Student: The target is the bacterial sulfur carrier protein ThiS: MTLTINGEKKSFEKTSLNIRNLLELLDLPLDHIAVELNRSIIPKSQFAETPLADEDVIEIVRFVGGGKSSPSGQLII

The starting antibody Fv is: VH: QVQLQQSGAELAKPGASVNLSCKASGYTFTDNAIHWVKQRPGQGLEWIGYIYPEFGMASYNQQFKDKATLTADKSSSTAYMQLSRLTYEDSSVYYCARDNNLDGNGGYAMDVWGTGTTVTVSS VL: DVLMTQIPLSLPVSLGDQASISCRSSQNLVNGRGQTGLEWYLQKPGQSPKLLIYKISNRFSGVPDRFSGSGSGTDFTLKISRVEAEDLGVYYCFQGLRWPYTFGSGTKLEIK

Predicted structure:
């Protein structure tokens, strides 16, 4: 499947992914991670139950307590 | 009433930077993304990017990655766009607009727009 | 990038005419989830853009029912059943489905 992650197209050979699987595959900690899928913010409690599909547009950012982003909010994968 | 109040006109020299503001009122600022849009004199609309204020999550059209920096201040309900290394091509009106899920089912659109900030780059 | 082409670029009309504005995308605006979308905006002279239509055919609150949107895939249309003076301005289509998001080139609705 092909995803757009943080503005860049990435291809994955796996045919079935959810948000949690994607974060694990990208070696990202789940703590203080915000995910936006197709213009919608997805709560952490829904990461494992939210399947990804071909051509999904995903933004992943690490945030600091209180909801502020850091310069590291832009992930290079 | 939902409003986006944009800062006043900017006059700048080539090579300078300007900081544009977009103050939200009448809704919970952290609930919605804010888009930024450029319009050159007599020209169409160009999408710059957006910011989701709750997390400071900013995303950019690649055309504007080296030009624009989007930030948000949750305490003042204000989104900002900094334009750097200004050239005459940056002379435009810049709009902010609220992204909103109008039907609760992926019906997103820019439902509220600011009045725009005119930036004039002149030597 | 998805190129959004609008036809015509300029549409001269008389008041009371029907108007039809086309928007064509260079890529199919349906994703792997079957989600689709297209928005229409009107910018009246000297004003900010205003939302007319979202999700191809849904009128935004307060938009008169003489405006209608239709289409699918790569071909989309905005129709105005009876043009009024307040409808004059530039119409833009917009896609927020594929990265980066893009506006159409614009269609100016003006008096003949």
């Amino acid at each position: 499947m092909t995803l757009t992650i943080n503005g860049e197209k990435k291809s994955f050979e796996k045919t079935s992914l959810n948000i949690r699987n994607l974060l694990e595959l990208l070696d990202l900690p789940l703590d203080h991670i915000a995910v936006e899928l197709n213009r919608s913010i997805i709560p952490k409690s829904q990461f494992a139950e939210t399947p990804l599909a071909d051509e999904d547009v995903i933004e992943i950012v690490r945030f600091v307590g209180g909801g502020k982003s850091s310069p590291s909010g832009q992930l290079i994968i | 009433q939902v409003q986006l109040q944009q800062s006043g006109a900017e006059l700048a020299k080539p090579g300078a930077s300007v900081n544009l503001s977009c103050k939200a009122s009448g809704y919970t600022f952290t609930d919605n993304a804010i888009h930024w849009v450029k319009q050159r004199p007599g020209q169409g609309l160009e999408w710059i990017g957006y910011i989701y204020p709750e997390f400071g999550m900013a995303s950019y059209n690649q055309q504007f990655k080296d030009k624009a920096t989007l930030t948000a201040d949750k305490s003042s309900s204000t989104a900002y766009m900094q334009l750097s290394r200004l050239t005459y091509e940056d002379s435009s009106v810049y709009y902010c607009a609220r992204d909103n899920n109008l039907d609760g089912n992926g019906g997103y659109a820019m439902d509220v727009w600011g009045t725009g900030t005119t930036v004039t780059v002149s030597s | 990038d998805v190129l959004m082409t609008q036809i015509p670029l300029s549409l001269p009309v008389s008041l009371g005419d029907q108007a039809s504005i086309s928007c064509r995308s260079s890529q199919n605006l349906v994703n792997g989830r079957g989600q689709t979308g297209l928005e229409w905006y009107l910018q009246k002279p000297g004003q900010s853009p205003k939302l007319l239509i979202y999700k191809i055919s849904n009128r935004f609150s307060g938009v008169p029912d003489r405006f209608s949107g239709s289409g699918s895939g790569t071909d989309f249309t905005l129709k105005i059943s009876r043009v009024e003076a307040e409808d004059l301005g530039v119409y833009y289509c917009f896609q927020g489905l594929r990265w980066p998001y893009t506006f159409g080139s614009g269609t100016k609705l003006e008096i003949k």

Tutor: Every structure and binding effect here is a model's prediction, with no assay behind it.

Student: Numbering sequentially along each chain, would the VH S59D variant be a stronger or a weaker candidate for binding?

Tutor: Neither; it is predicted to be about equivalent. VH Ser59, in CDR-H2, hydrogen-bonds to the target's Glu59. Aspartate still rests against that glutamate but trades the bond for neighbouring negative charges. The lack of a clear penalty suggests the bond is dispensable. The parent sequence stays as it is.

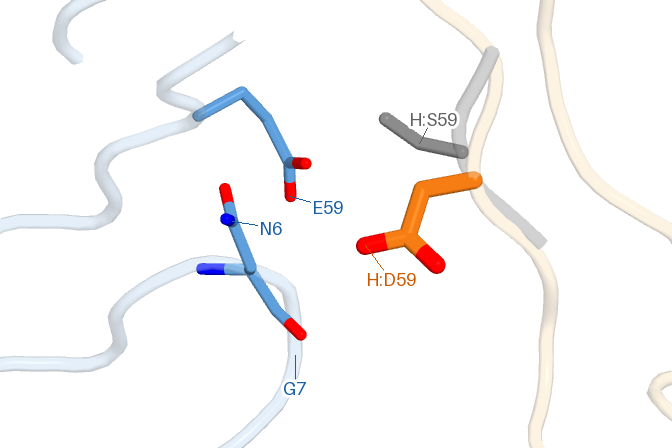
VH S59D near the target's Asn6, Gly7 and Glu59, with the old side chain gray, the new one orange and target residues blue. The close-ups each come from a single predicted structure, whose polar contacts are dashed; the text counts only contacts that most of the models share.

Student: Does VH Y108D undermine what the parent sequence already does well?

Tutor: Yes, severely, by prediction. VH Tyr108, in CDR-H3, lies against the target's Arg39 and Ser40, hydrogen-bonding to the arginine's backbone and to the serine. With aspartate, no reliable pose emerges. A nearby opposite charge apparently cannot replace the ring's reach and surface.

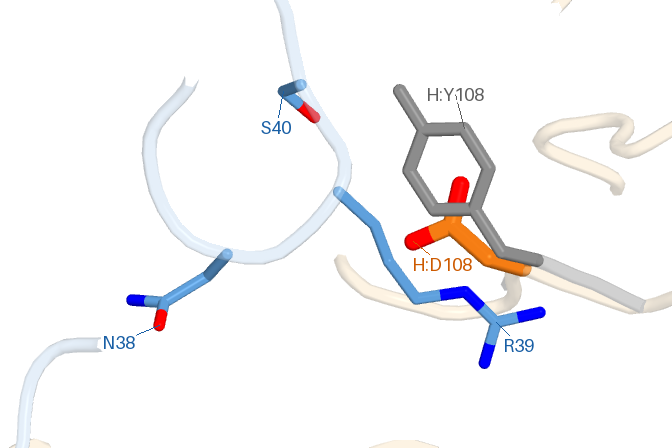
VH Y108D with the target's Asn38, Arg39 and Ser40.

Student: What is your verdict on VH F55S with VH G56I: a help, a hindrance, or neither?

Tutor: A predicted hindrance. In CDR-H2, VH Phe55 covers the target's hydrophobic Ala34, Ile41 and Phe63, whereas serine keeps only Phe63. VH Gly56 grazes the target's Ser69, and isoleucine finds no lasting partner. Lost hydrophobic cover is a plausible cause, though replacing a flexible glycine could also matter.

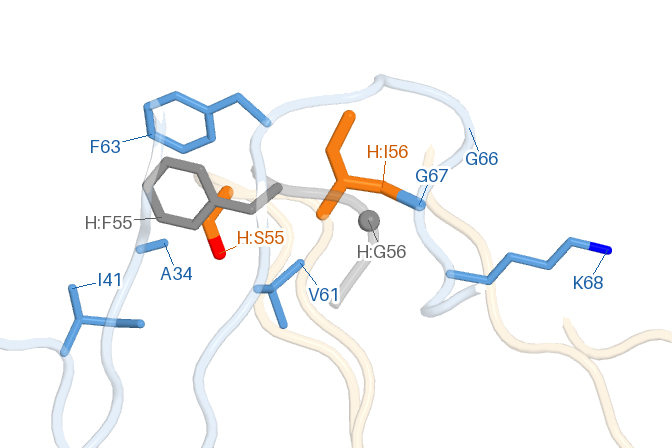
VH F55S and G56I, with target residues including Ala34, Ile41 and Phe63.

Student: Does pairing VL F94M with VL G96D favour binding or disfavour it?

Tutor: Neither, in the model. Both original CDR-L3 residues skim the target's Arg39. Methionine loses touch, while VL Asp96 forms a salt bridge and a backbone hydrogen bond with it.

The pose also shifts. VH Tyr52 gains hydrogen bonds to the target's Glu36 and Arg39, but VH Phe55 leaves the target's Ala34, and VL Gly32 loses its backbone bond to the target's Asp54. Gains and losses may cancel, and the pair is not kept.

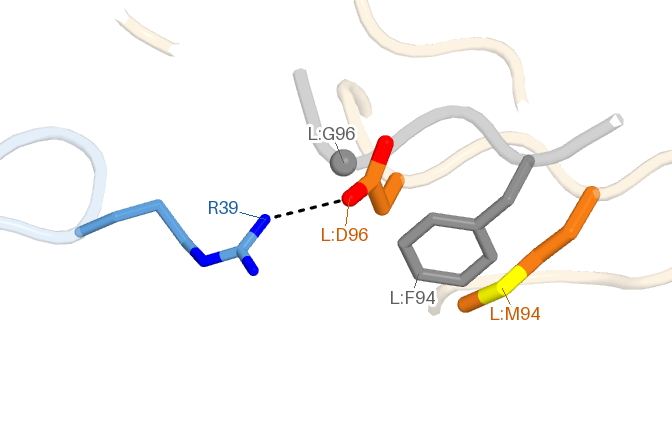
VL G96D and F94M with the target's Arg39.

Student: Choose one label for VH L102Y: beneficial, detrimental, or neutral.

Tutor: Detrimental, as computed. Neither leucine nor tyrosine at this CDR-H3 position keeps steady contact with the target, so the contacts don't explain the decline.

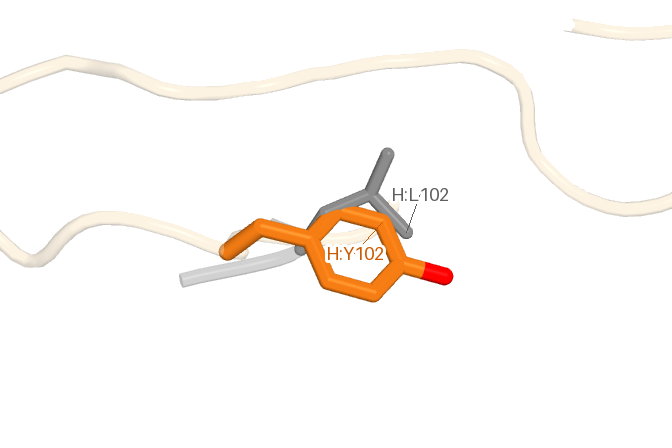
VH L102Y, with no target residue close enough to draw.

Student: Would VL E39A make a stronger or a weaker candidate?

Tutor: Far weaker, the model predicts. VL Glu39, in CDR-L1, forms a salt bridge with the target's Arg39. Alanine has neither the charge nor the length for that, and the variant has no dependable pose. This parent sequence seems to need the acid there.

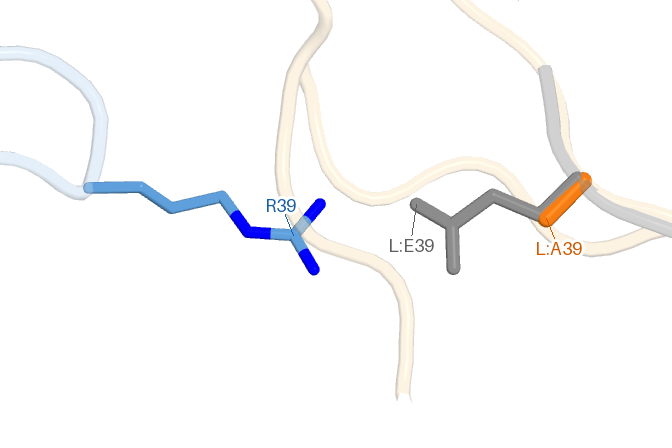
VL E39A laid onto the earlier design's pose, with the target's Arg39.

Student: Does VL L97W undercut what the parent sequence does well?

Tutor: Yes, the predicted loss is large. VL Leu97, in CDR-L3, only brushes the target's Val57, yet tryptophan leaves the model unable to place the antibody with confidence. So light a contact explains little; perhaps the bulky ring disturbs the loop.

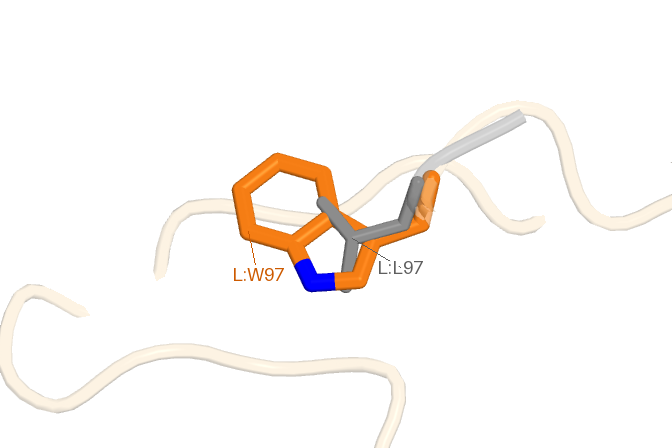
VL L97W laid onto the earlier design's pose, with no target residue close enough to draw.

Student: Is VH Y108R a help, a hindrance, or neither?

Tutor: A major hindrance, by prediction. The tyrosine's packing and hydrogen bonds at the target's Arg39 and Ser40 again give way to an uncertain pose. Since both charges fare badly, the likelier common cause is losing the tyrosine itself.

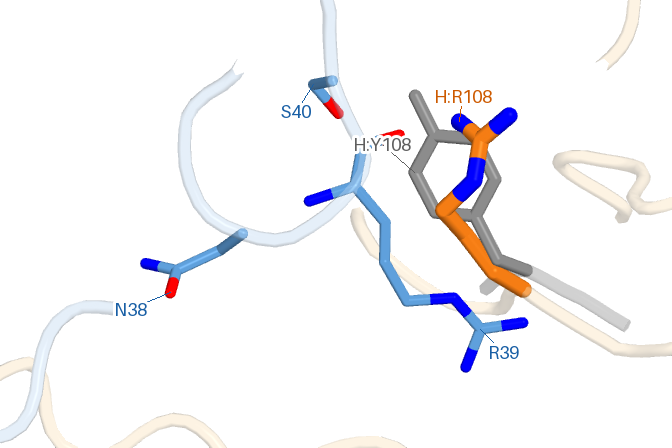
VH Y108R with the target's Asn38, Arg39 and Ser40.

Student: Does VH A33S favour binding or disfavour it?

Tutor: It favours predicted binding, and this round's variant becomes the parent sequence. The mutation adds a hydroxyl in CDR-H1, but neither alanine nor serine steadily touches the target, so the contacts offer no reason.

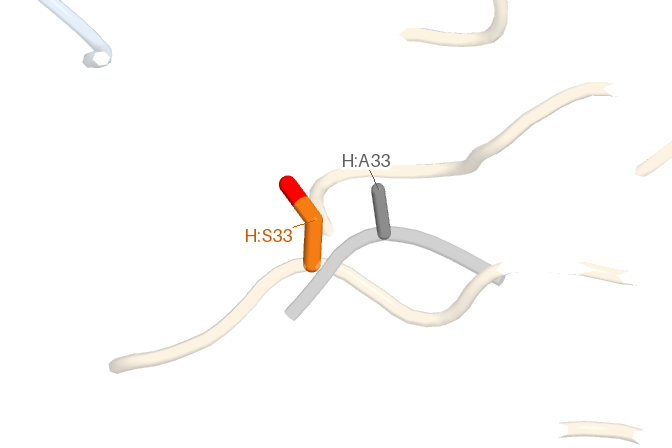
VH A33S, with no target residue close enough to draw.

Student: Which label fits VH Y50K with VL G96S: beneficial, detrimental, or neutral?

Tutor: Neutral, in the prediction. VH Tyr50, in CDR-H2, leans on the target's Glu36 and hydrogen-bonds to it; lysine offers a salt bridge instead. VL Ser96 turns glycine's faint contact with the target's Arg39 into packing and a hydrogen bond. These pairings suit the target chemically but bring no net gain, so neither is kept.

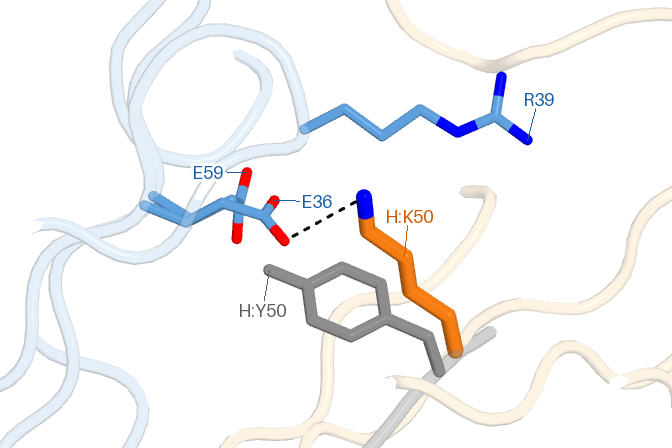
VH Y50K with the target's Glu36, Arg39 and Glu59.

Student: Would VH Y52R with VL W99F be a stronger or a weaker candidate?

Tutor: Stronger, the model suggests, and both mutations join the parent sequence. In CDR-H2, VH Arg52 lies against the target's Ile41, as tyrosine does. In CDR-L3, VL Trp99 touches the target's Gly7, Val57 and Glu59, while the smaller phenylalanine keeps only Gly7.

Elsewhere, the VL Gly96 backbone gains a hydrogen bond to the target's Arg39, while VL Glu39 loses its salt bridge and VH Tyr108 its packing against the target's Ser40. This round alone cannot assign the credit.

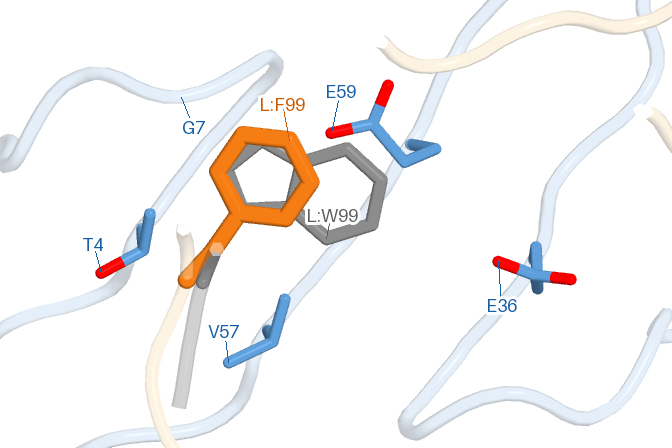
VL W99F with the target's Thr4, Gly7, Glu36, Val57 and Glu59.

Student: Does the reversion VH R52Y undermine what this parent sequence does well?

Tutor: Yes, predicted binding weakens. Either residue touches the target's Ile41. With tyrosine, the VL Glu39 bridge and the VH Tyr108 packing return, and VH Lys65 bonds to the target's Gln74, but the VL Gly96 bond disappears. This isolates arginine as the better choice alongside VL Phe99, perhaps because its charge suits the target's nearby Glu36.

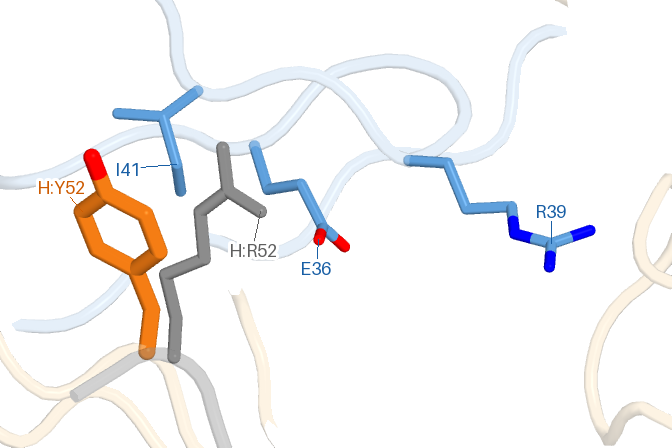
VH R52Y with the target's Glu36, Arg39 and Ile41.

Student: Your verdict on VH D99L with VL Q35E: help, hindrance, or neither?

Tutor: A hindrance, as modelled. VH Asp99, in CDR-H3, forms a salt bridge with the target's Arg39, which leucine can only rest against. In CDR-L1, VL Gln35 and its replacement both just graze the target's Asn38. New backbone bonds from VH Gly56 and VH Tyr108, to the target's Ser72 and Arg39 respectively, apparently don't compensate.

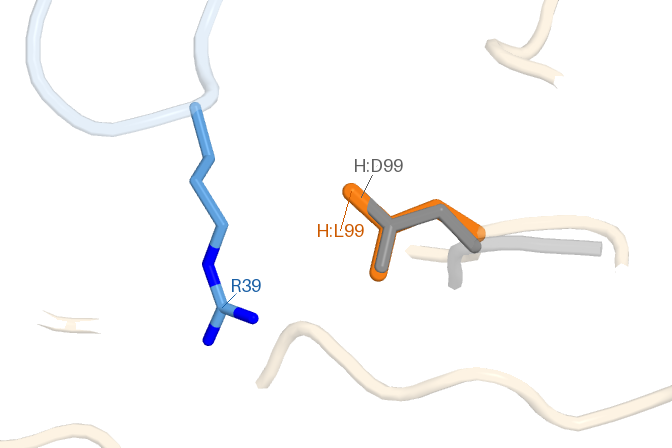
VH D99L with the target's Arg39.

Student: Does VH D99L by itself favour binding or disfavour it?

Tutor: The prediction is that it disfavours it. The salt bridge shrinks to a glancing contact with the target's Arg39. This mutation is enough to cause a decline, probably because leucine cannot balance the arginine's charge.

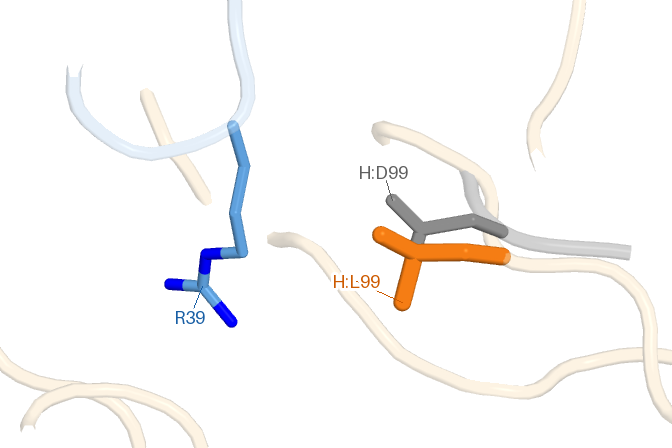
VH D99L alone, with the target's Arg39.

Student: Choose a label for VL R98N: beneficial, detrimental, or neutral.

Tutor: Strongly detrimental, by computation. VL Arg98, in CDR-L3, forms a salt bridge with the target's Glu55, which the short, neutral asparagine hardly reaches. The VL Gly32 backbone also loses its bond to that glutamate. VH Tyr50 and VL Glu39 gain contacts with the target's Arg39, but the hold on Glu55 seems to matter more.

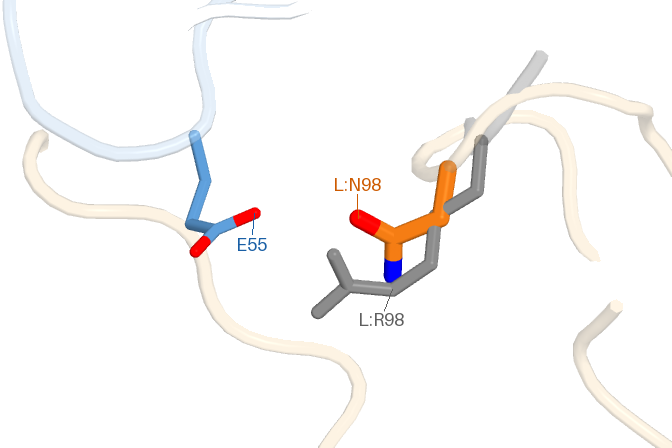
VL R98N with the target's Glu55.

Student: Would VL F99H give a stronger or a weaker candidate?

Tutor: Stronger, in the model, so histidine enters the parent sequence. It keeps phenylalanine's contact with the target's Gly7 and adds Thr4, while VH Met57 gains contact with the target's Ile41. A compact, polar ring may suit the threonine's surroundings. Touching it is probably not the whole reason, since the starting tryptophan does that too.

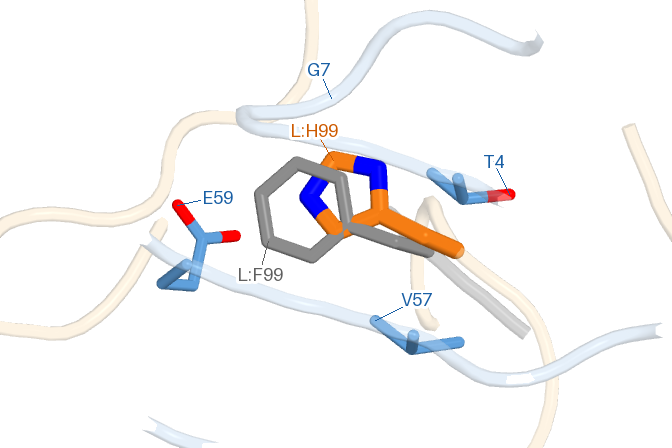
VL F99H with the target's Thr4, Gly7, Val57 and Glu59.

Student: Does VH G56R with VL R98H undermine what the parent sequence does well?

Tutor: Yes, it is expected to bind less well. VH Gly56 brushes the target's Ser69 and Ser70, while arginine finds no stable partner. Histidine at VL position 98, shorter and mostly uncharged, loses the bridge to the target's Glu55, and the VL Gly32 bond goes too. That echoes the asparagine round, although either mutation could contribute.

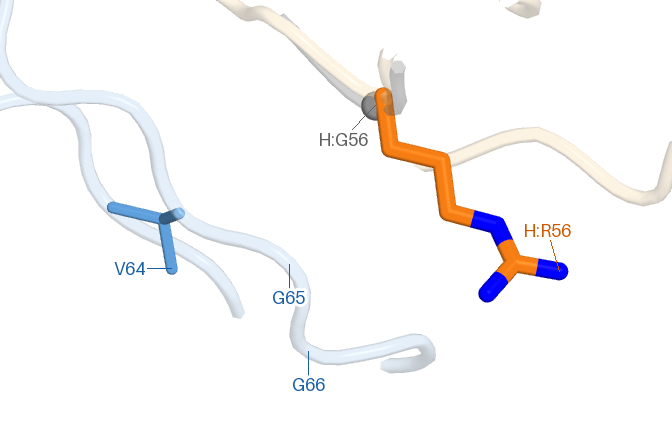
VH G56R, with the old binder laid onto the new pose, near the target's Val64, Gly65 and Gly66.

Student: Is VL N31S a help, a hindrance, or neither?

Tutor: A large predicted hindrance. VL Asn31, in CDR-L1, lightly touches the target's Asn38 and Glu55, and serine holds neither. Neighbouring VL Gly32 loses its bond to Glu55, while VH Met57 and VL His99 leave the target's Val35 and Thr4 respectively. The VL Glu39 bridge and VH Tyr108 packing return without rescuing it. Asparagine may help position the loop.

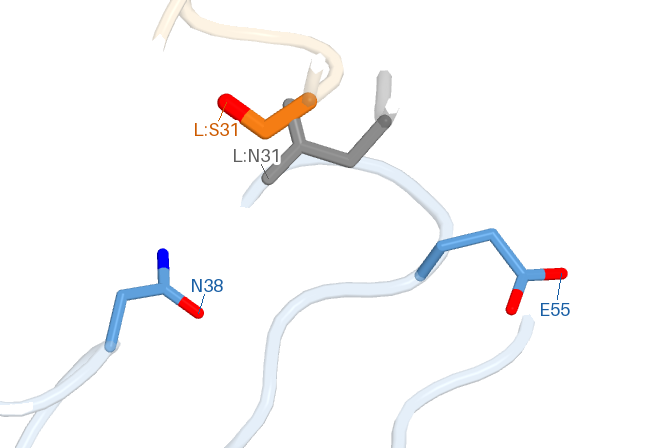
VL N31S with the target's Asn38 and Glu55.

Student: Which design comes out best overall?

Tutor: The one carrying VH A33S, VH Y52R and VL W99H. It is predicted to bind far better than the start, with a moderately confident interface: VH: QVQLQQSGAELAKPGASVNLSCKASGYTFTDNSIHWVKQRPGQGLEWIGYIRPEFGMASYNQQFKDKATLTADKSSSTAYMQLSRLTYEDSSVYYCARDNNLDGNGGYAMDVWGTGTTVTVSS VL: DVLMTQIPLSLPVSLGDQASISCRSSQNLVNGRGQTGLEWYLQKPGQSPKLLIYKISNRFSGVPDRFSGSGSGTDFTLKISRVEAEDLGVYYCFQGLRHPYTFGSGTKLEIK

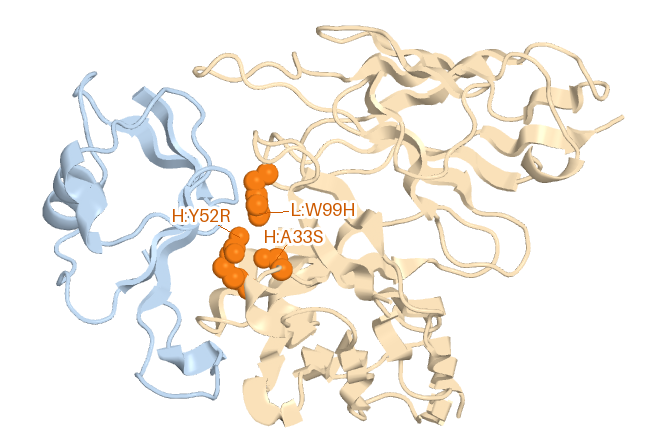
The whole final complex, target pale blue and binder pale orange, with side chains that differ from the start as orange spheres.

Student: What does this target want from a binder?

Tutor: The predictions favour surrounding the target's Arg39 with an acid at VH Asp99, an aromatic hydrogen-bonding residue at VH Tyr108, and hydrogen bonds from VH His35 and the VL Gly96 backbone. Removing VL Glu39 is costly in the starting design, though the best design lacks its bridge.

The target's acidic residues suit long, positive side chains. VL Arg98 pairs with its Glu55, VL Arg33 with its Asp56 and, in the final model, VH Arg52 with its Glu36. Hydrophobic VH Phe55 and VH Met57 cover the patch around the target's Ala34 and Ile41. A compact polar ring is favoured at VL position 99, and serine, for unclear reasons, at VH position 33.

The predictions argue against charged replacements for VH Tyr108, stripping the charge from VH Asp99 or VL Arg98, enlarging VL Leu97 or VH Leu102, and shortening VL Asn31. Above all, they favour preserving the hold on the target's Arg39 and Glu55.